A tryptophan in a loop, just ahead of a Cys-Val-Pro-Cys motif, marks the site examined here on the target, a TlpA family protein disulfide reductase from Emticicia. The binder is a 71-residue minibinder. All structures and outcomes are computed predictions, and none has been confirmed by experiment.

Target sequence: MCKSLSLKKIRFNIDELISTGQRVKTLTEILNNQLTYIDFWASWCVPCRQEMPDSKKLAIDYKNKGINFVYISMDHNPVAWQKAIKQIGLSETHNYLLPKGNDSEIAKKLKIVAIPRYIIMDKEGRIVNSDAPRPSDPKIREVFDDMLKK

Starting binder sequence: ERIERVVIDDKDIDPYEAIQRAIKKAGIALPKNFPLDPSNSAVLRRFDDNGNIYYYIIDRYGNYIIEILIR

Co-folded model of the target and the binder:
């Protein structure tokens, strides 16, 4: 197992993100002062959407345990993104769009090639897991529980 | 390495539907249960220089197994 990915602060450039609302978000606001599980998905991504029932259950199970859930879409089409949010029942979650998708600086920096991709950030914005287990993988709960112990 | 290629001549098709059709079609041509386990698959989208849209289904080993062209 390669451990070259240390717990370094990697600057997460949020300038590329669009929220479902019209307002600009800060990184602190996006992270909500919590460990944050970031789901990179897209409306066209069949396996991403197949994970969403497990993602929603996971979010409910950890809602009051200090884990923030963030969904970042790689869609180029904001209409398709918003339609998919409604179809899968994500309207009341923290949704953002990367309109440049794989061409975004975020995707390049994080080496996101294919989706779904899951990343865990600490509340200071450091990437603590750059390839986290997906919601349907029971190992994600072990990862969360270990991180919540400090 | 064998890749299943699917072409969709409908630029207005919902790409989610196109990918679902391609996965179903490829499931007939591929070994049973091999690589279409949703818990272990991924999708990559690419654009070529002519504006054509490609989607690639990637298995849990990183192999490209389905190429989907929408034009």
């Amino acid at each position: 197992m390669c451990k070259s990915l240390s717990l370094k602060k990697i600057r997460f450039n949020i300038d590329e993100l669009i929220s479902t609302g019209q307002r600009v978000k800060t990184l602190t606001e996006i992270l909500n002062n919590q460990l944050t599980y970031i789901d990179f998905w897209a409306s066209w991504c069949v396996p991403c959407r197949q994970e969403m029932p497990d993602s929603k259950k996971l979010a409910i199970d950890y809602k009051n345990k200090g884990i923030n859930f963030v969904y970042i879409s790689m869609d180029h089409n904001p209409v398709a993104w918003q339609k998919a949010i409604k179809q899968i029942g994500l309207s009341e979650t923290h949704n953002y769009l990367l309109p440049k998708g794989n061409d975004s600086e975020i995707a390049k920096k994080l080496k996101i090639v294919a989706i779904p991709r899951y990343i865990i950030m600490d509340k200071e914005g450091r990437i603590v897991n750059s390839d986290a287990p997906r919601p349907s993988d029971p190992k994600i709960r072990e990862v969360f529980d270990d991180m919540l112990k400090k | 390495e064998r890749i299943e290629r699917v072409v969709i001549d409908d630029k207005d098709i919902d790409p989610y539907e196109a990918i679902q059709r391609a996965i179903k079609k490829a499931g007939i041509a591929l070994p049973k249960n091999f690589p279409l386990d949703p818990s272990n698959s991924a999708v990559l989208r690419r654009f070529d220089d002519n504006g054509n849209i490609y989607y690639y289904i990637i298995d849990r080993y990183g192999n490209y197994i389905i190429e989907i062209l929408i034009r």

In the starting model this tryptophan, target Trp44, meets Pro15, Tyr16 and Ile19 of the binder's first helix, Val43 and Arg45 of its second strand, and Tyr55 of its third. The second strand also pairs with the backbone of target Ile115, and the loop before it hydrogen-bonds to target Arg134. Each variant is compared with its parent, the best design up to that point.

The first variant carries leucine in place of Pro38 and tryptophan in place of Phe47, and it ranks better. Loop residue Pro38 only grazes the target, and leucine makes no lasting contact, while both aromatic rings at strand position 47 rest on target His76. The backbone hydrogen bond to target Arg134 passes from binder Ser39 to Asn40, which also packs against that arginine. Neither swap can be credited alone, and both are carried forward.

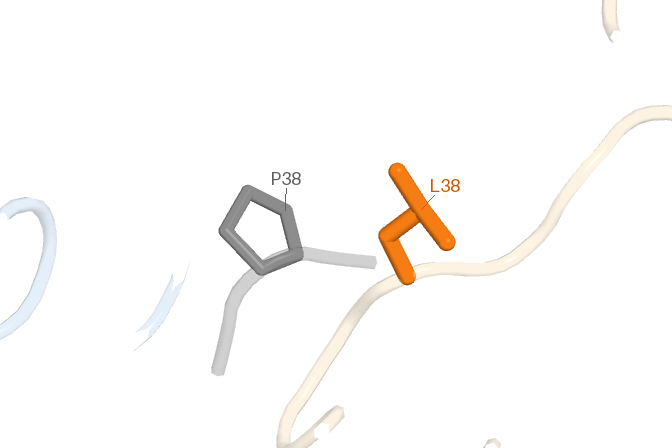
Leucine (orange) in place of Pro38 (gray), with the old binder laid onto the new pose; target residues, blue elsewhere, are too distant to be drawn. In every panel, a dashed line is a polar contact in that particular model; the text goes by what most predictions agree on, which may be fewer bonds.

Threonine in place of Tyr16 is predicted to be severely damaging. From the first helix, tyrosine lies against target Trp44, Val46 and Arg49, whereas threonine offers only a hydrogen bond to the backbone of target Ser43. The short side chain probably cannot cover the same surface.

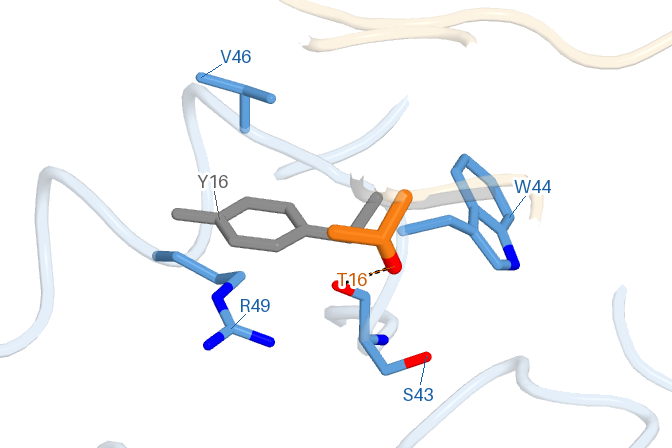
Threonine in place of Tyr16, with target Ser43, Trp44, Val46 and Arg49.

With glycine in place of Asp14, the design ranks far lower. This loop aspartate only brushes target Lys83, yet the variant adopts another pose, with glycine near target Lys3. Direct contacts do not explain the loss; added flexibility just before the first helix may contribute.

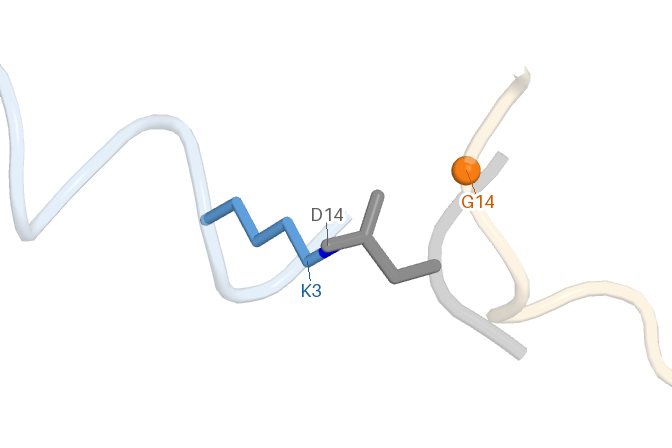
Glycine in place of Asp14 near target Lys3, with the old binder laid onto the new pose.

Leucine in place of Ile19 leaves predicted binding essentially unchanged. The helix residue keeps its contact with target Trp44 and gives up the one with target Val46, which suggests some latitude in the shape of this nonpolar side chain. The parent retains isoleucine.

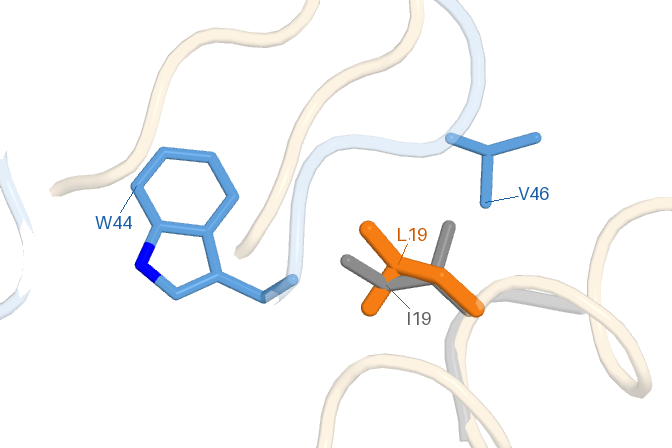
Leucine in place of Ile19, with target Trp44 and Val46.

Arginine in place of Tyr16 ranks far worse. The binder sits differently, and the arginine lies against target Val113, having left Trp44, Val46 and Arg49. Length alone appears not to replace the ring, and a positive charge may be unwelcome beside target Arg49.

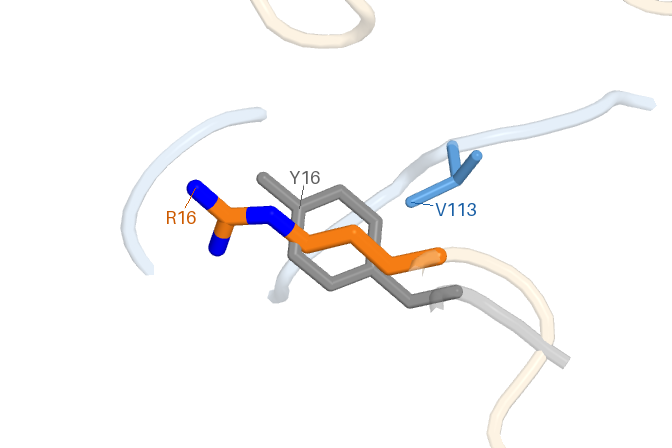
Arginine in place of Tyr16 beside target Val113, with the old binder superimposed on the new pose.

Lysine in place of Gln20 is predicted to be tolerated. Either side chain at this helix position makes only marginal contact with target Val46, so there is probably little to gain or lose. The swap is not kept.

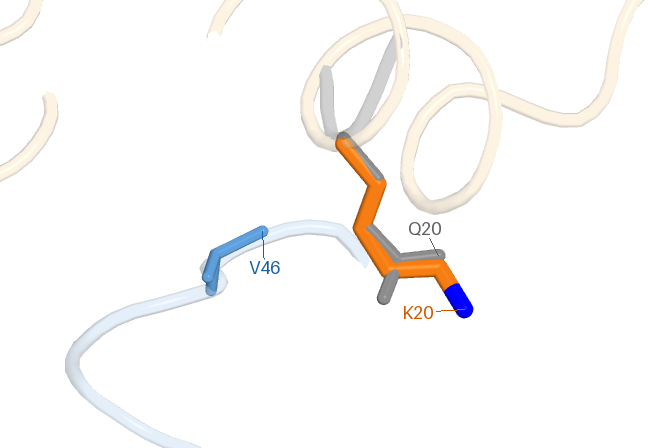
Lysine in place of Gln20, with target Val46.

Combining aspartate in place of Tyr16 with asparagine in place of Ala42 sharply reduces predicted binding. The variant has no reliable pose, so its contacts cannot be read. Losing the tyrosine's packing on target Trp44, Val46 and Arg49 would fit the earlier results, but the swap at strand position 42 may also contribute.

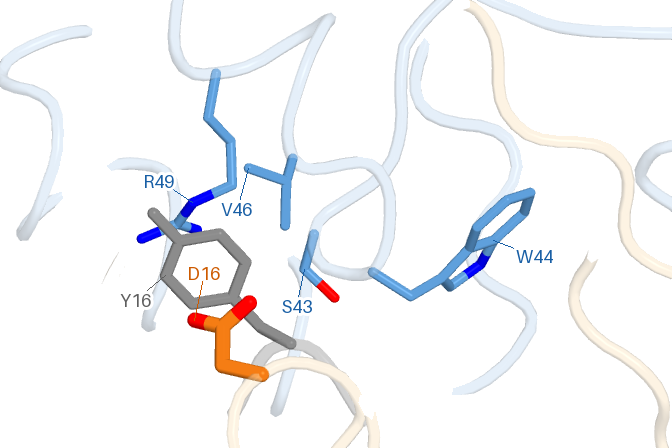
Aspartate in place of Tyr16, with target Ser43, Trp44, Val46 and Arg49.

Leucine in place of Val43 is predicted to diminish binding greatly. Valine, on the second strand, fits against target Trp44, Cys45 and Pro47 while its backbone hydrogen-bonds to that of target Ile115. Leucine preserves all of this except the Cys45 contact. Because leucine branches one carbon farther from the backbone, the result suggests a closely shaped site that prefers a beta-branched residue, a type also well suited to strands.

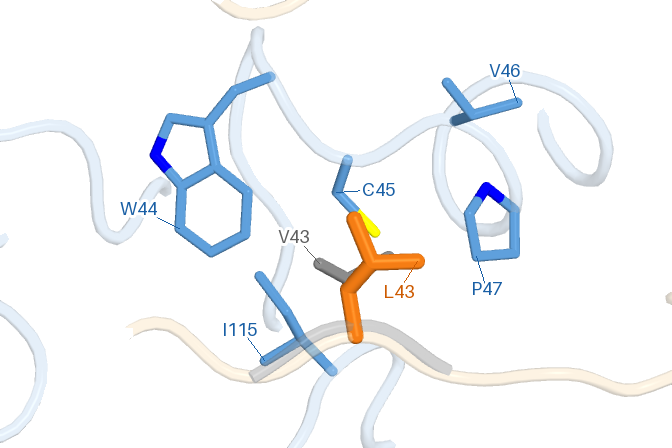
Leucine in place of Val43, with target Trp44, Cys45, Val46, Pro47 and Ile115.

A variant with valine in place of Ile19 and leucine in place of Val43 ranks far below the parent. Both original residues touch target Trp44, and after the swaps the binder cannot be placed with confidence. The leucine alone could account for the loss, and shortening the helix residue does not rescue it.

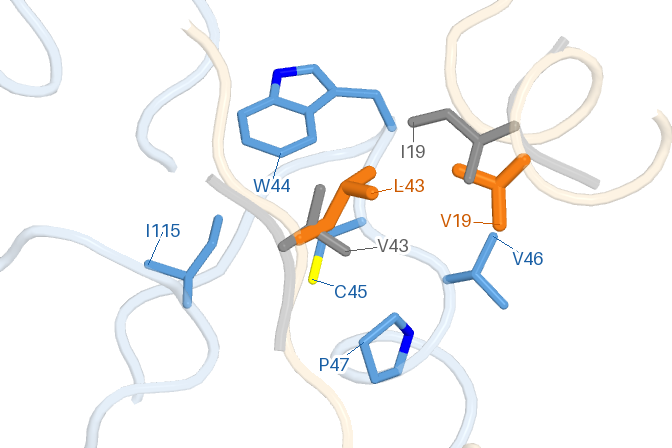
Leucine in place of Val43 and valine in place of Ile19, laid onto the earlier design's pose beside target Trp44, Cys45, Val46, Pro47 and Ile115.

Glutamine in place of Ala42 is predicted to boost binding. Alanine on the second strand scarcely reaches target Pro47, Ala114, Ile115 and Pro116. Glutamine packs against the last three and hydrogen-bonds to the backbone of Pro116. Its length seems to fill unused space while bringing an amide to a polar partner. This variant becomes the parent.

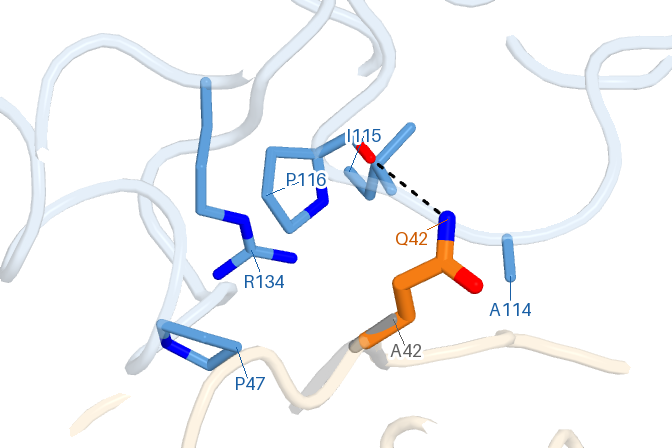
Glutamine in place of Ala42, with target Pro47, Ala114, Ile115, Pro116 and Arg134.

With glutamate in place of Tyr16 and isoleucine in place of Val43, the design ranks lower. Glutamate still touches target Trp44 and Arg49 and forms a salt bridge with the arginine, but it loses target Val46. Isoleucine keeps the valine's contacts. The new charge pair apparently fails to make up for what the two swaps cost.

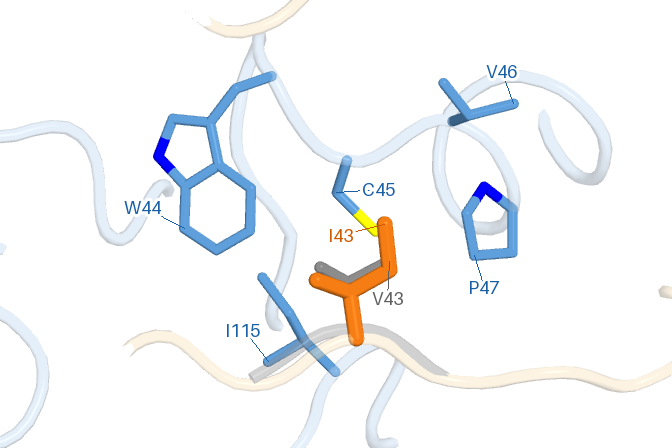
Isoleucine in place of Val43 in the double variant, with target Trp44, Cys45, Val46, Pro47 and Ile115.

On its own, isoleucine in place of Val43 ranks level with the parent. Nonpolar and beta-branched like valine, it retains target Trp44, Cys45 and Pro47 and the backbone bond to Ile115. This points to the glutamate as the likely cause of the preceding loss. Valine stays in the parent.

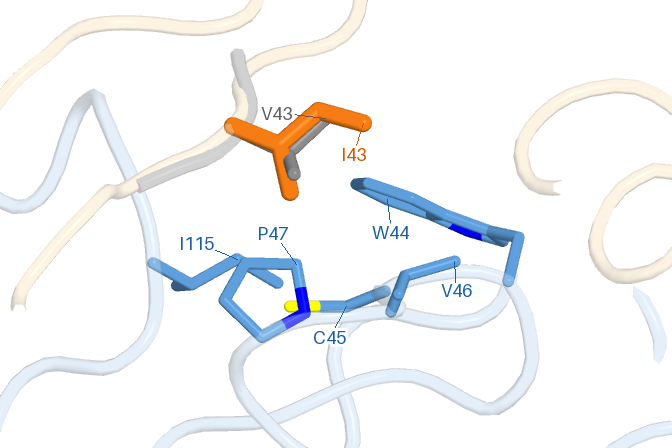
Isoleucine in place of Val43, with target Trp44, Cys45, Val46, Pro47 and Ile115.

Isoleucine in place of Gln42, together with valine in place of Tyr55, is predicted to be highly damaging. No dependable pose emerges. Isoleucine lacks the amide that can bond to the backbone of target Pro116, and valine may be too short to reach target Trp44 from the third strand, but the two effects cannot be separated.

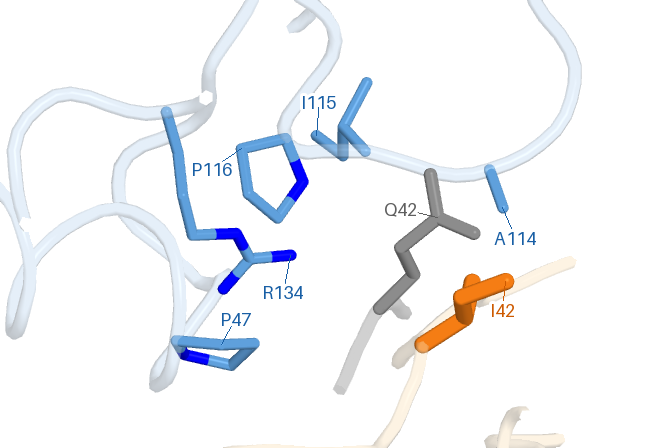
Isoleucine in place of Gln42, laid onto the earlier design's pose beside target Pro47, Ala114, Ile115, Pro116 and Arg134.

With valine in place of Arg45, predicted binding is about the same. The arginine, on the second strand, packs against target Trp44 and His76 and hydrogen-bonds to His76 and the backbone of Met74. Valine keeps only the Trp44 contact. Those hydrogen bonds thus seem to add little, perhaps because water can satisfy the same groups. The parent stands.

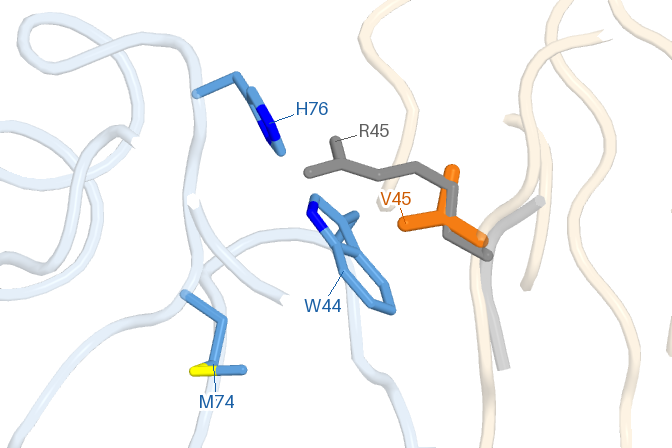
Valine in place of Arg45, with target Trp44, Met74 and His76.

Methionine in place of Arg45 and tyrosine in place of Trp47 are jointly predicted to be tolerated. Methionine keeps the contact with target Trp44 without the arginine's hydrogen bonds, while tyrosine rests on target His76, as tryptophan does, and adds a hydrogen bond to it. This end of the strand appears permissive, and neither swap is adopted.

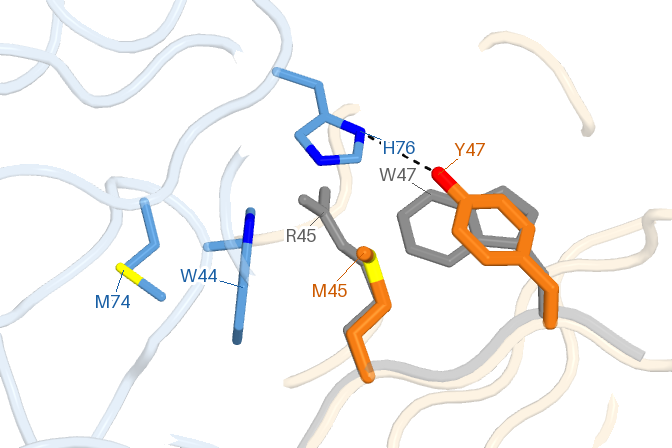
Methionine in place of Arg45 and tyrosine in place of Trp47, with target Trp44, Met74 and His76.

Pairing tyrosine in place of Leu36 with threonine in place of Val43 gives a variant that ranks much worse. Loop position 36 has no stable target contact in either design. In an altered pose, threonine keeps the backbone bond to target Ile115 but trades Trp44, Cys45 and Pro47 for Ala114. A hydroxyl plausibly suits the valine's nonpolar site poorly, although an indirect effect of the loop swap remains possible.

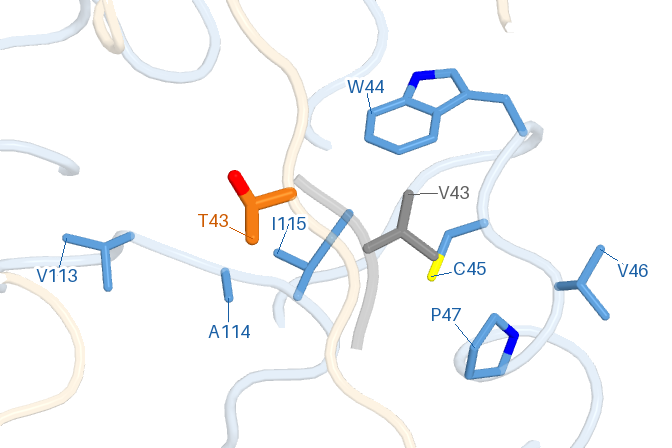
Threonine in place of Val43, with target Trp44 through Pro47 and Val113 through Ile115.

Glutamate in place of Ser41 strongly reduces predicted binding. The loop serine makes a backbone hydrogen bond to target Arg134, whereas the variant's pose is too uncertain to assign contacts. Although an acid might be expected to pair with that arginine, the larger, charged side chain may not fit this loop.

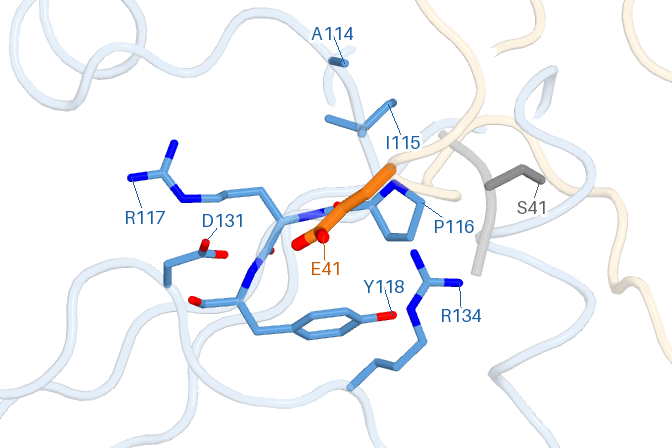
Glutamate in place of Ser41, laid onto the earlier design's pose beside target Ala114 through Tyr118, Asp131 and Arg134.

Phenylalanine in place of Tyr55 ranks far lower. Tyrosine leans on target Trp44 from the third strand, but with phenylalanine the binder takes a different pose and the ring has no consistent target contact. Only a hydroxyl is removed, so that group appears important, though the contacts do not show why.

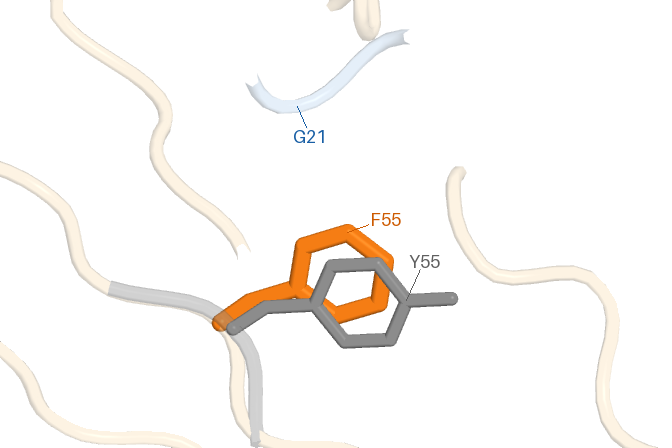
Phenylalanine in place of Tyr55, with target Gly21 and the old binder laid onto the new pose.

The best design overall carries leucine in place of Pro38, glutamine in place of Ala42 and tryptophan in place of Phe47. It ranks far better than the starting binder, and its interface is predicted with confidence.

Final binder sequence: ERIERVVIDDKDIDPYEAIQRAIKKAGIALPKNFPLDLSNSQVLRRWDDNGNIYYYIIDRYGNYIIEILIR

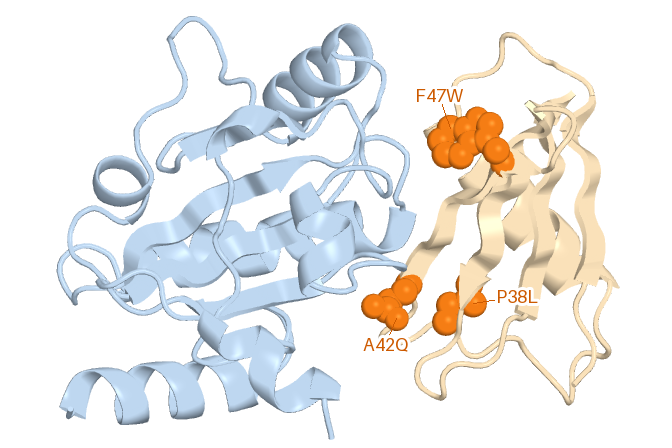
The whole final complex, with the target pale blue, the binder pale orange and the side chains that differ from the start as orange spheres.

The predictions favor a binder that surrounds target Trp44 and its neighbors with aromatic and nonpolar side chains while pairing a strand with the backbone of target Ile115. On the binder, this means tyrosine at 16 and 55, isoleucine or leucine at 19, and a nonpolar, beta-branched valine or isoleucine at 43. Glutamine at 42 adds packing and a hydrogen bond to target Pro116, and serine is favored over glutamate at 41, beside target Arg134. Binder positions 20, 45 and 47 allow more variety, although every residue tried at 45 still touches target Trp44 and every one tried at 47 is aromatic.

The predictions argue against short or charged residues at binder position 16, leucine at 43, removal of the Tyr55 hydroxyl and, less certainly, a polar residue at 43. They also disfavor glycine at 14, where a residue that hardly meets the target can still influence the modelled pose.